A nanobody against the endodeoxyribonuclease RusA

The nanobody in this study covered a surface of endodeoxyribonuclease RusA from Planctomycetia formed by a short helix and the loops beside it. The helix presented mostly nonpolar side chains, while the loops mixed charged and hydrophobic residues with exposed backbone.

Target sequence: MPHLEFTVDGPPVSNQTKDKANLRAWRDAIRSEAARCWAGKAPLKGRLKCTILNFHEGEYASLDDDNMVKPIRDAMNGLIYEDDSQICYSETIHISIDAPIRIRRASPILLAAYSKGDEFLYIRIDDLPDFLQLPQ

Starting nanobody: QVQLQESGGGLVQPGGSLRLSCAASGSTFPIDIMGWYRQVPGKERELVATINLKGRTNFADSARGRFTISRGNAKNTVYLQMNNLKPEDTAVYYCWSFLVAGGYQETWGQGTQVTVSS

Structure prediction before any mutation:
């Protein structure tokens, strides 16, 4: 079971946007939903895996990974973990919401957001696995 | 508790068509996603198609272009129109549903056999 999983409405906001009020609002939206799900628990200690799925409209995502990921991870600093340097394994996937996907045994929280048919992000925090699978 | 009742399976020749129907009961809320999986003996169930309340669909590559999926006006009935059927489409077809209201309920039907052979 993950430490945390939640969804937020898309589209994500770029870390390099000139509209800094929009970026702050985006970070606040992420932090607010994370806080609701975290329910006042202490920040995690140790090394973590962070998974971010971006379900976007169109064939290609409009943001590259780095600009999407940073505001999201920063929004959880001091809440879910003390510092995002604890994230040692990061998995980011851009998925067209119309692409064929396998939804068998998918997280109910993910499926609930997916069922709305609009852009969203799925965010998940796990412990590192006992073994990392090296590329084959 | 959501309950699913499939109908419409059967024997058909290659190139033929079948229409599967699935009716959900036991919920006062619209079911968020409905769809179809299929299973060939010795393999795991695989997605065929799903449709949400807004009509957004998800199709496996093997079904895209030949199959269509739709929901009835009350939205708790789903239909799979299968055209240009091939022997490879032979499987047990299961209705599947996902309901958000009441704490996320995934439900499977009992399955209906589709056989495509000469």
């Amino acid at each position: 079971m993950p430490h945390l999983e939640f969804t937020v409405d898309g589209p994500p906001v770029s870390n390099q946007t000139k509209d800094k009020a929009n970026l702050r609002a985006w970070r606040d939206a992420i932090r607010s939903e994370a806080a609701r799900c975290w329910a006042g628990k202490a920040p995690l200690k140790g090394r973590l895996k962070c998974t971010i799925l971006n379900f976007h409209e169109g064939e290609y995502a409009s943001l590259d990974d780095d600009n999407m990921v940073k505001p999201i991870r920063d929004a959880m600093n001091g809440l879910i973990y003390e510092d995002d340097s604890q994230i040692c394994y990061s998995e980011t996937i851009h998925i067209s919401i119309d692409a064929p996907i396998r939804i068998r045994r998918a997280s109910p929280i993910l499926l609930a957001a997916y069922s709305k048919g609009d852009e969203f992000l799925y965010i998940r925090i796990d412990d590192l696995p006992d073994f990392l699978q090296l590329p084959q | 508790q959501v309950q699913l009742q499939e109908s419409g399976g059967g024997l058909v020749q290659p190139g033929g068509s079948l229409r599967l129907s699935c009716a959900a009961s036991g919920s006062t809320f619209p079911i968020d996603i409905m769809g179809w999986y299929r299973q060939v003996p010795g393999k795991e169930r695989e997605l065929v198609a799903t449709i949400n309340l807004k009509g957004r669909t998800n199709f496996a590559d093997s079904a895209r272009g030949r199959f269509t999926i739709s929901r009835g006006n009350a939205k708790n009935t789903v239909y799979l129109q299968m055209n240009n059927l091939k022997p490879e489409d032979t499987a047990v077809y299961y209705c599947w549903s996902f309901l958000v209201a009441g704490g996320y309920q995934e439900t499977w039907g009992q399955g209906t056999q589709v056989t495509v052979s000469s």

All structures and binding effects described here were computed, and none was measured. Residues are numbered sequentially along each chain, not by an antibody scheme. Each round mutated the working design, meaning the best nanobody so far, and was judged against it.

1. F59Q, in CDR2, gave higher predicted affinity and entered the working design. Both phenylalanine and glutamine only grazed the target's Pro100, so the contacts did not explain the gain.

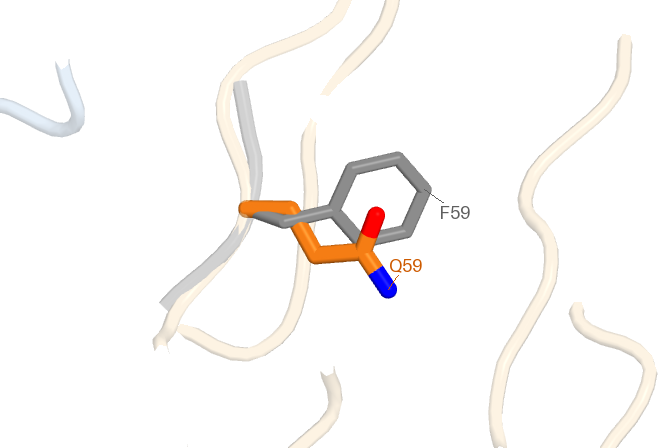
F59Q is shown with the old side chain in gray and the new in orange; target residues, blue in close-ups, are too distant to appear here. Here and below, any dashes link polar atoms that lie close in one sampled model; the description keeps to bonds found in a majority of the models.

2. D32E/N58G made predicted binding much weaker. The binder's Asp32, in CDR1, had only brushed target Ser115, whereas Asn58 in CDR2 had hydrogen-bonded to the backbone of target Ile101. Glycine has no side chain to make that bond, a plausible cause, but the variant could not be placed reliably and the two mutations were not separated.

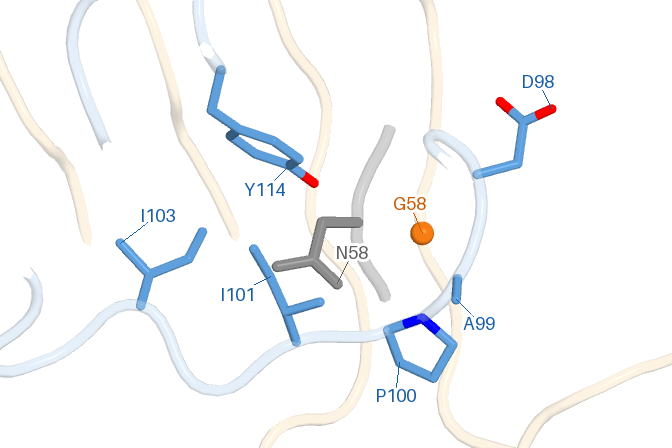
N58G is shown with nearby target residues, including Pro100, Ile101 and Ile103.

3. With T50P, predicted affinity fell sharply. Thr50 in CDR2 had rested against target Ile103, and the variant had no dependable binding mode. Proline lacks a backbone NH and restricts the chain, so it may have distorted the strand leading into the loop.

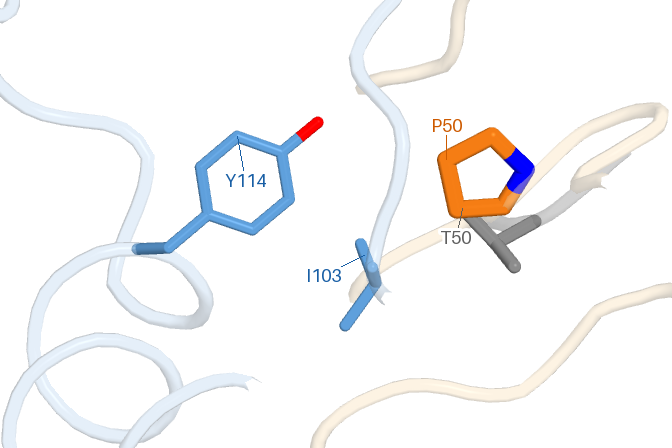
T50P appears beside target Ile103 and Tyr114.

4. R56G was predicted to be very harmful. Arg56 in CDR2 had formed salt bridges with the target's Glu57 and Asp98, lain against its Ile97 and Gly117, and hydrogen-bonded to the Gly117 backbone. Glycine kept no lasting contact, and the bond from binder Asn52 to target Ser115 also vanished, suggesting that arginine anchored the loop.

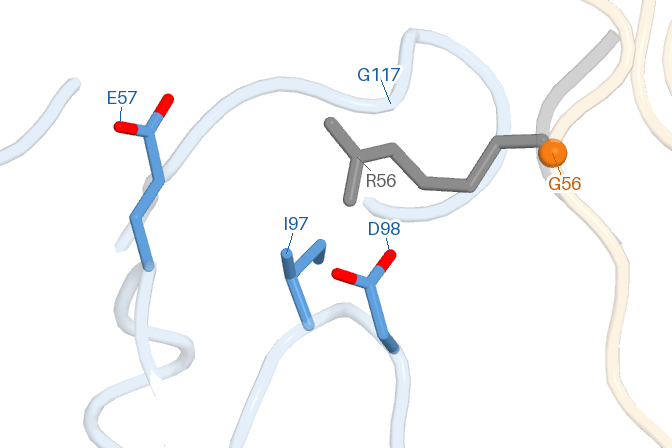
R56G is shown among target Glu57, Ile97, Asp98 and Gly117.

5. R56W had a strongly negative predicted effect, and no trustworthy complex emerged. Bulk apparently could not replace arginine: tryptophan, like glycine, offered no positive charge to the target's Glu57 and Asp98.

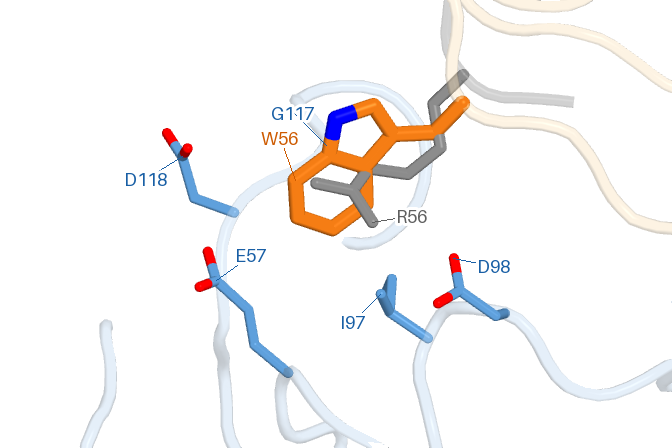
R56W is shown among target Glu57, Ile97, Asp98, Gly117 and Asp118.

6. V100A, in CDR3, lowered predicted affinity. Alanine still touched target Ala112, as valine had, and binder Asn52 gained packing against target Ser115. The smaller side chain probably covered this part of the helix less fully.

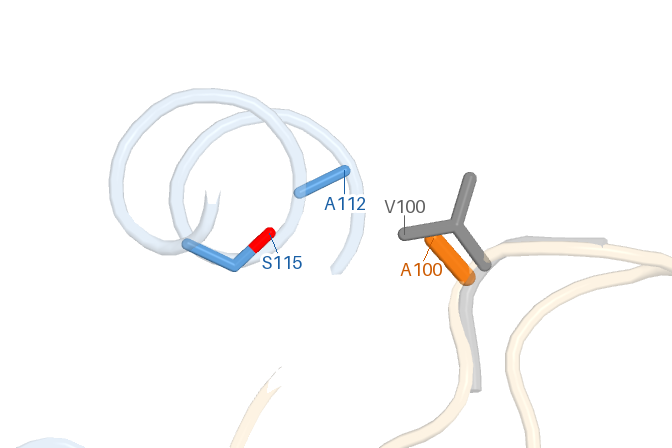
V100A appears beside target Ala112 and Ser115.

7. After N58H, predicted binding was much weaker, and the nanobody's placement became uncertain. The larger histidine ring may have been unable to reproduce asparagine's hydrogen bond to the backbone of target Ile101, a bond also unavailable to glycine in round 2.

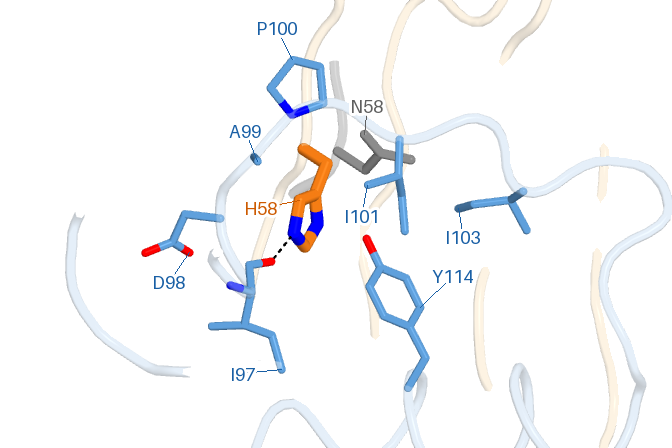
N58H is shown with target residues Ile97 to Ile101, Ile103 and Tyr114.

8. F98L, in CDR3, brought a steep fall in predicted affinity. Phenylalanine had spanned target Pro108, Leu111 and Ala112, while leucine reached only Leu111. The binder's Asn52 and Lys54 lost their hydrogen bonds to the target backbone, and its Tyr104 left target Ala112. New packing by binder Asp32, Ile33 and Lys54 apparently could not make up for the missing ring.

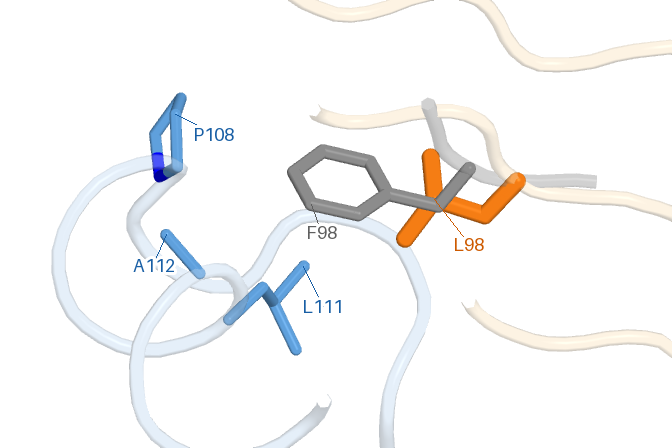
F98L appears with target Pro108, Leu111 and Ala112.

9. The predicted effect of N52S was negative. Asn52 in CDR2 had hydrogen-bonded to the backbone of target Ser115, which the shorter serine scarcely reached. That loss seemingly outweighed a new bond from binder Tyr37 to the backbone of target Arg104 and new packing of binder Asn58 on target Pro100.

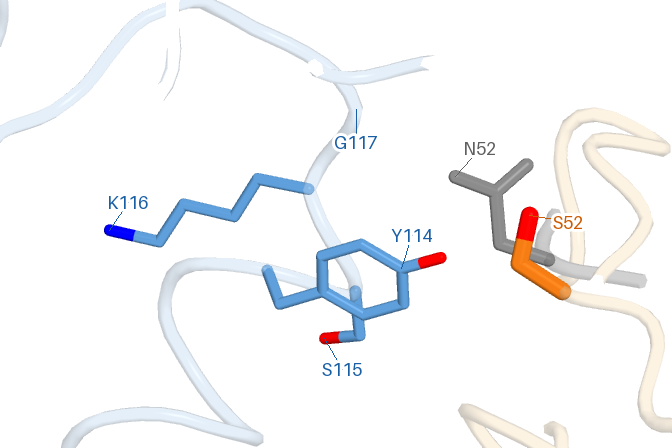
N52S is shown with target Tyr114, Ser115, Lys116 and Gly117.

10. With E106Q, predicted affinity rose, and the mutation was kept. Glu106 in CDR3 had made no persistent contact, whereas glutamine hydrogen-bonded to the backbone of target Arg104, plausibly because an amide can donate a hydrogen bond and a carboxylate cannot. Binder Ile33 and Trp96 also settled against target Leu111, although binder Phe98 lost contact with target Pro108.

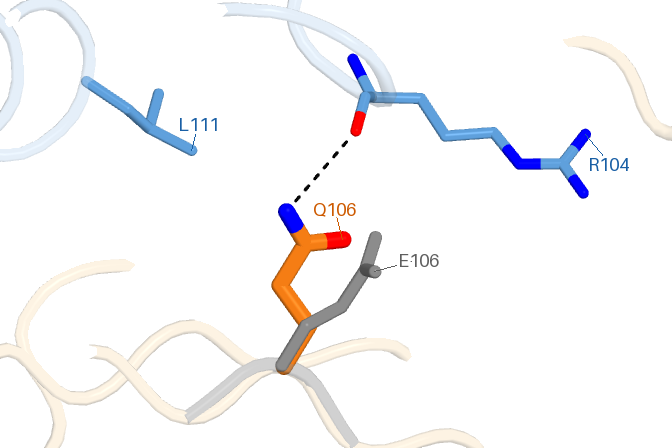
E106Q appears with target Arg104 and Leu111.

11. F98K was predicted to be highly harmful. Phenylalanine had covered target Leu111 and Ala112, and the lysine variant found no convincing position. Burying a charge there was probably costly, and the earlier leucine result suggested that the ring's shape mattered too.

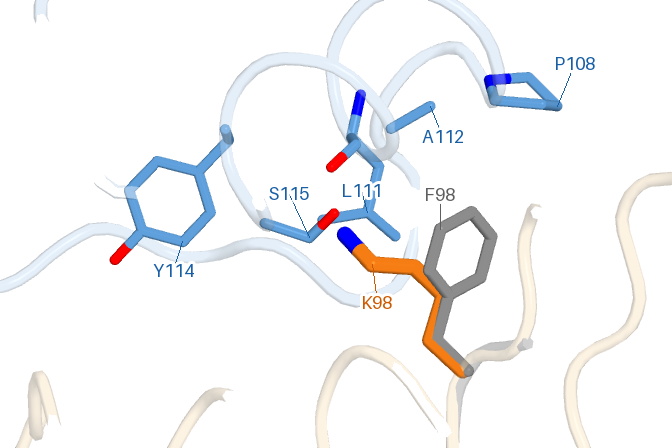
F98K is overlaid on the earlier design's pose, near target Pro108, Leu111 and Ala112.

12. Y104F/Q105T made predicted binding stronger, and both CDR3 mutations joined the working design. Phe104 lay against target Pro108 and Ala112 as tyrosine had, and neither residue at binder position 105 steadily touched the target. Dropping a hydroxyl may have suited the nonpolar patch, but neither mutation could be credited alone.

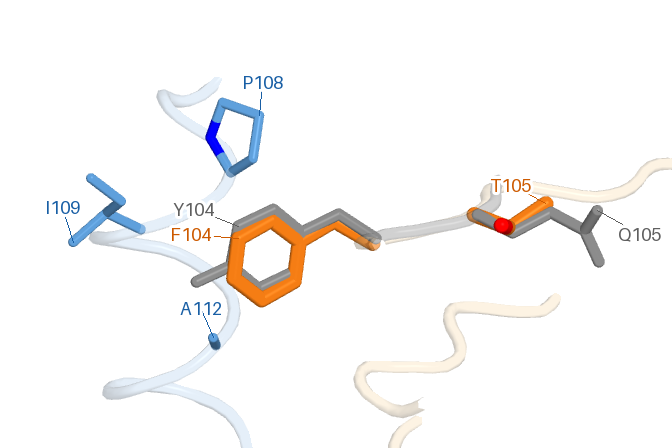
Y104F/Q105T is shown with target Pro108, Ile109 and Ala112.

13. For D32R/V100A, predicted affinity was far lower. Binder Asp32 had skimmed target Ser115 and binder Val100 had met target Ala112, but the variant was too uncertain in position to assign contacts. V100A alone had been unfavorable in round 6, and the arginine's share remained unknown.

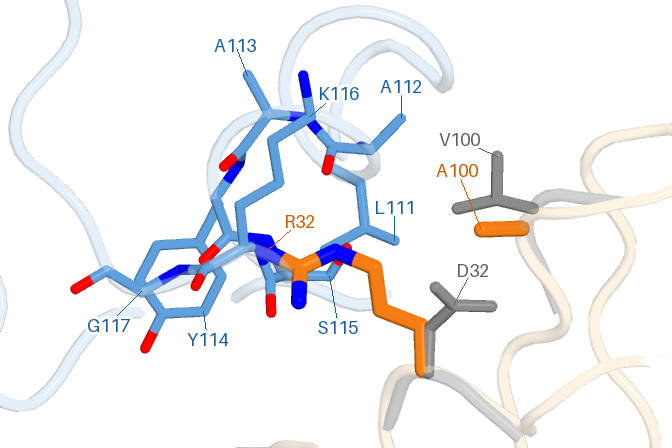
D32R/V100A is overlaid on the earlier design's pose, beside target residues Leu111 to Gly117.

14. D32N/Q106E had a large negative predicted effect. Binder position 32 still only brushed target Ser115. Glutamate gave up the bond to the backbone of target Arg104, and binder Ile33 and Trp96 left target Leu111, while binder Phe98 and Phe104 picked up target Pro108 and Ile109, respectively. This largely reversed round 10, pointing to Q106E without excluding a cost from D32N.

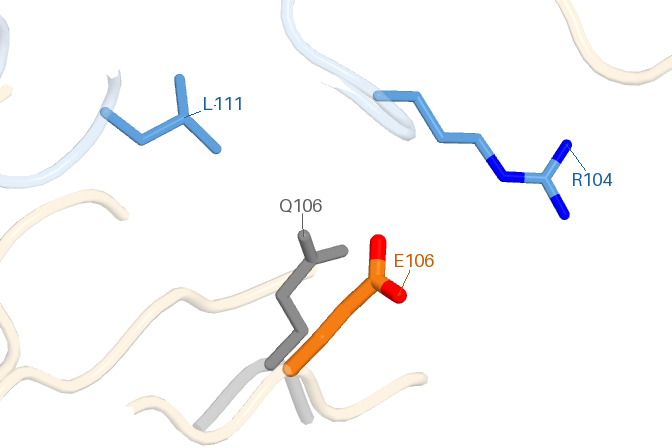
Q106E appears with target Arg104 and Leu111.

15. Q59F, restoring the starting residue, left predicted binding much weaker. Either side chain had only marginal contact with target Pro100. The preference for glutamine agreed with round 1 and again had no explanation in the contacts.

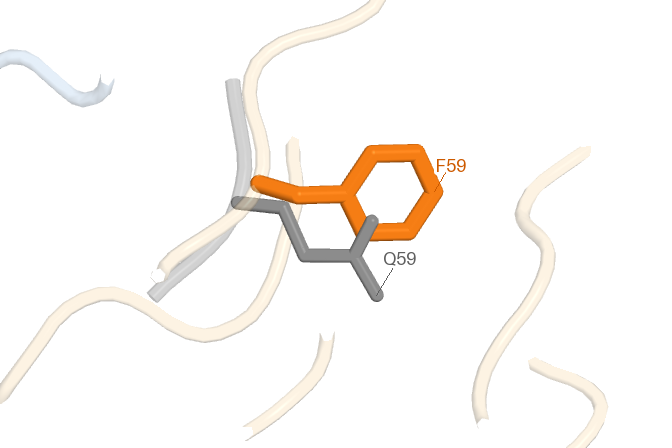
Q59F is shown with no target residue near enough to draw.

16. N52S, tried on the updated working design, lowered predicted affinity greatly. Serine again forfeited the bond to the backbone of target Ser115, while binder Asn58 gained contact with target Pro100. The repeat supported the inference that asparagine's reach mattered.

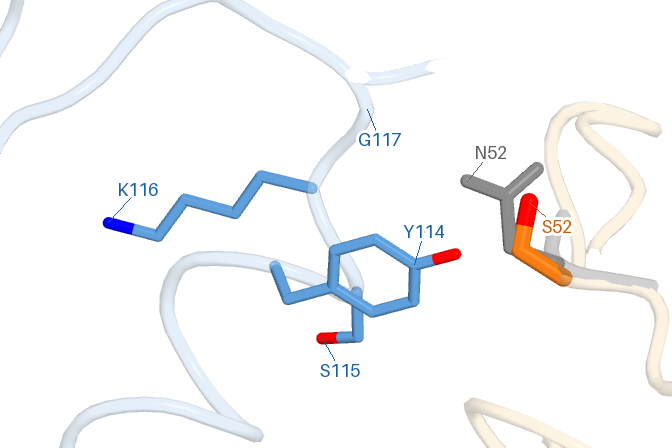
N52S appears beside target residues Tyr114 to Gly117.

17. With F104W, predicted affinity fell steeply. Tryptophan kept phenylalanine's contacts with target Pro108 and Ala112 and added Ile109, but binder Thr50 parted from target Ile103. The larger ring may have shifted the nanobody, gaining local contact at the expense of the wider fit.

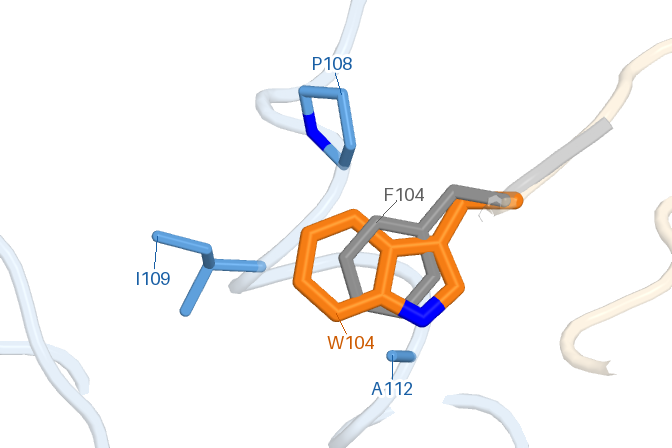
F104W is shown with target Pro108, Ile109 and Ala112.

The best design overall came from round 12 and carried F59Q/Y104F/Q105T/E106Q. Its predicted binding was much stronger than that of the starting nanobody, and its interface was modelled with confidence.

Final nanobody: QVQLQESGGGLVQPGGSLRLSCAASGSTFPIDIMGWYRQVPGKERELVATINLKGRTNQADSARGRFTISRGNAKNTVYLQMNNLKPEDTAVYYCWSFLVAGGFTQTWGQGTQVTVSS

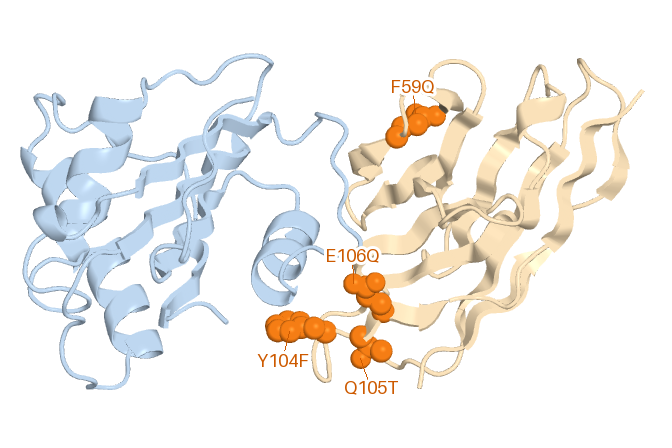
The final complex is shown with the target in pale blue, the binder in pale orange and the side chains that differ from the start as orange spheres.

Over the target's helix at Pro108, Leu111 and Ala112, the predictions favored nonpolar CDR3 side chains of matched size: phenylalanine at 98 and 104, and valine at 100. Toward the helix end and the loops, they favored specific polar groups. Binder Arg56 paired with target Glu57 and Asp98, and the amides of binder Asn52, Asn58 and Gln106 bonded to the target backbone at Ser115, Ile101 and Arg104, respectively. Glutamine was also preferred at binder position 59, despite little contact. The binder's Ile33, Tyr37, Trp96 and Trp108 added packing, and its Lys54 formed a salt bridge with target Asp118, but none of these was varied.

The predictions argued against removing the charge at binder position 56, replacing the backbone-binding amides, putting proline at 50 or lysine at 98, shrinking 98 or 100, and enlarging 104 to tryptophan. They favored a binder that fitted the helix closely while keeping its salt bridges and backbone hydrogen bonds on either side.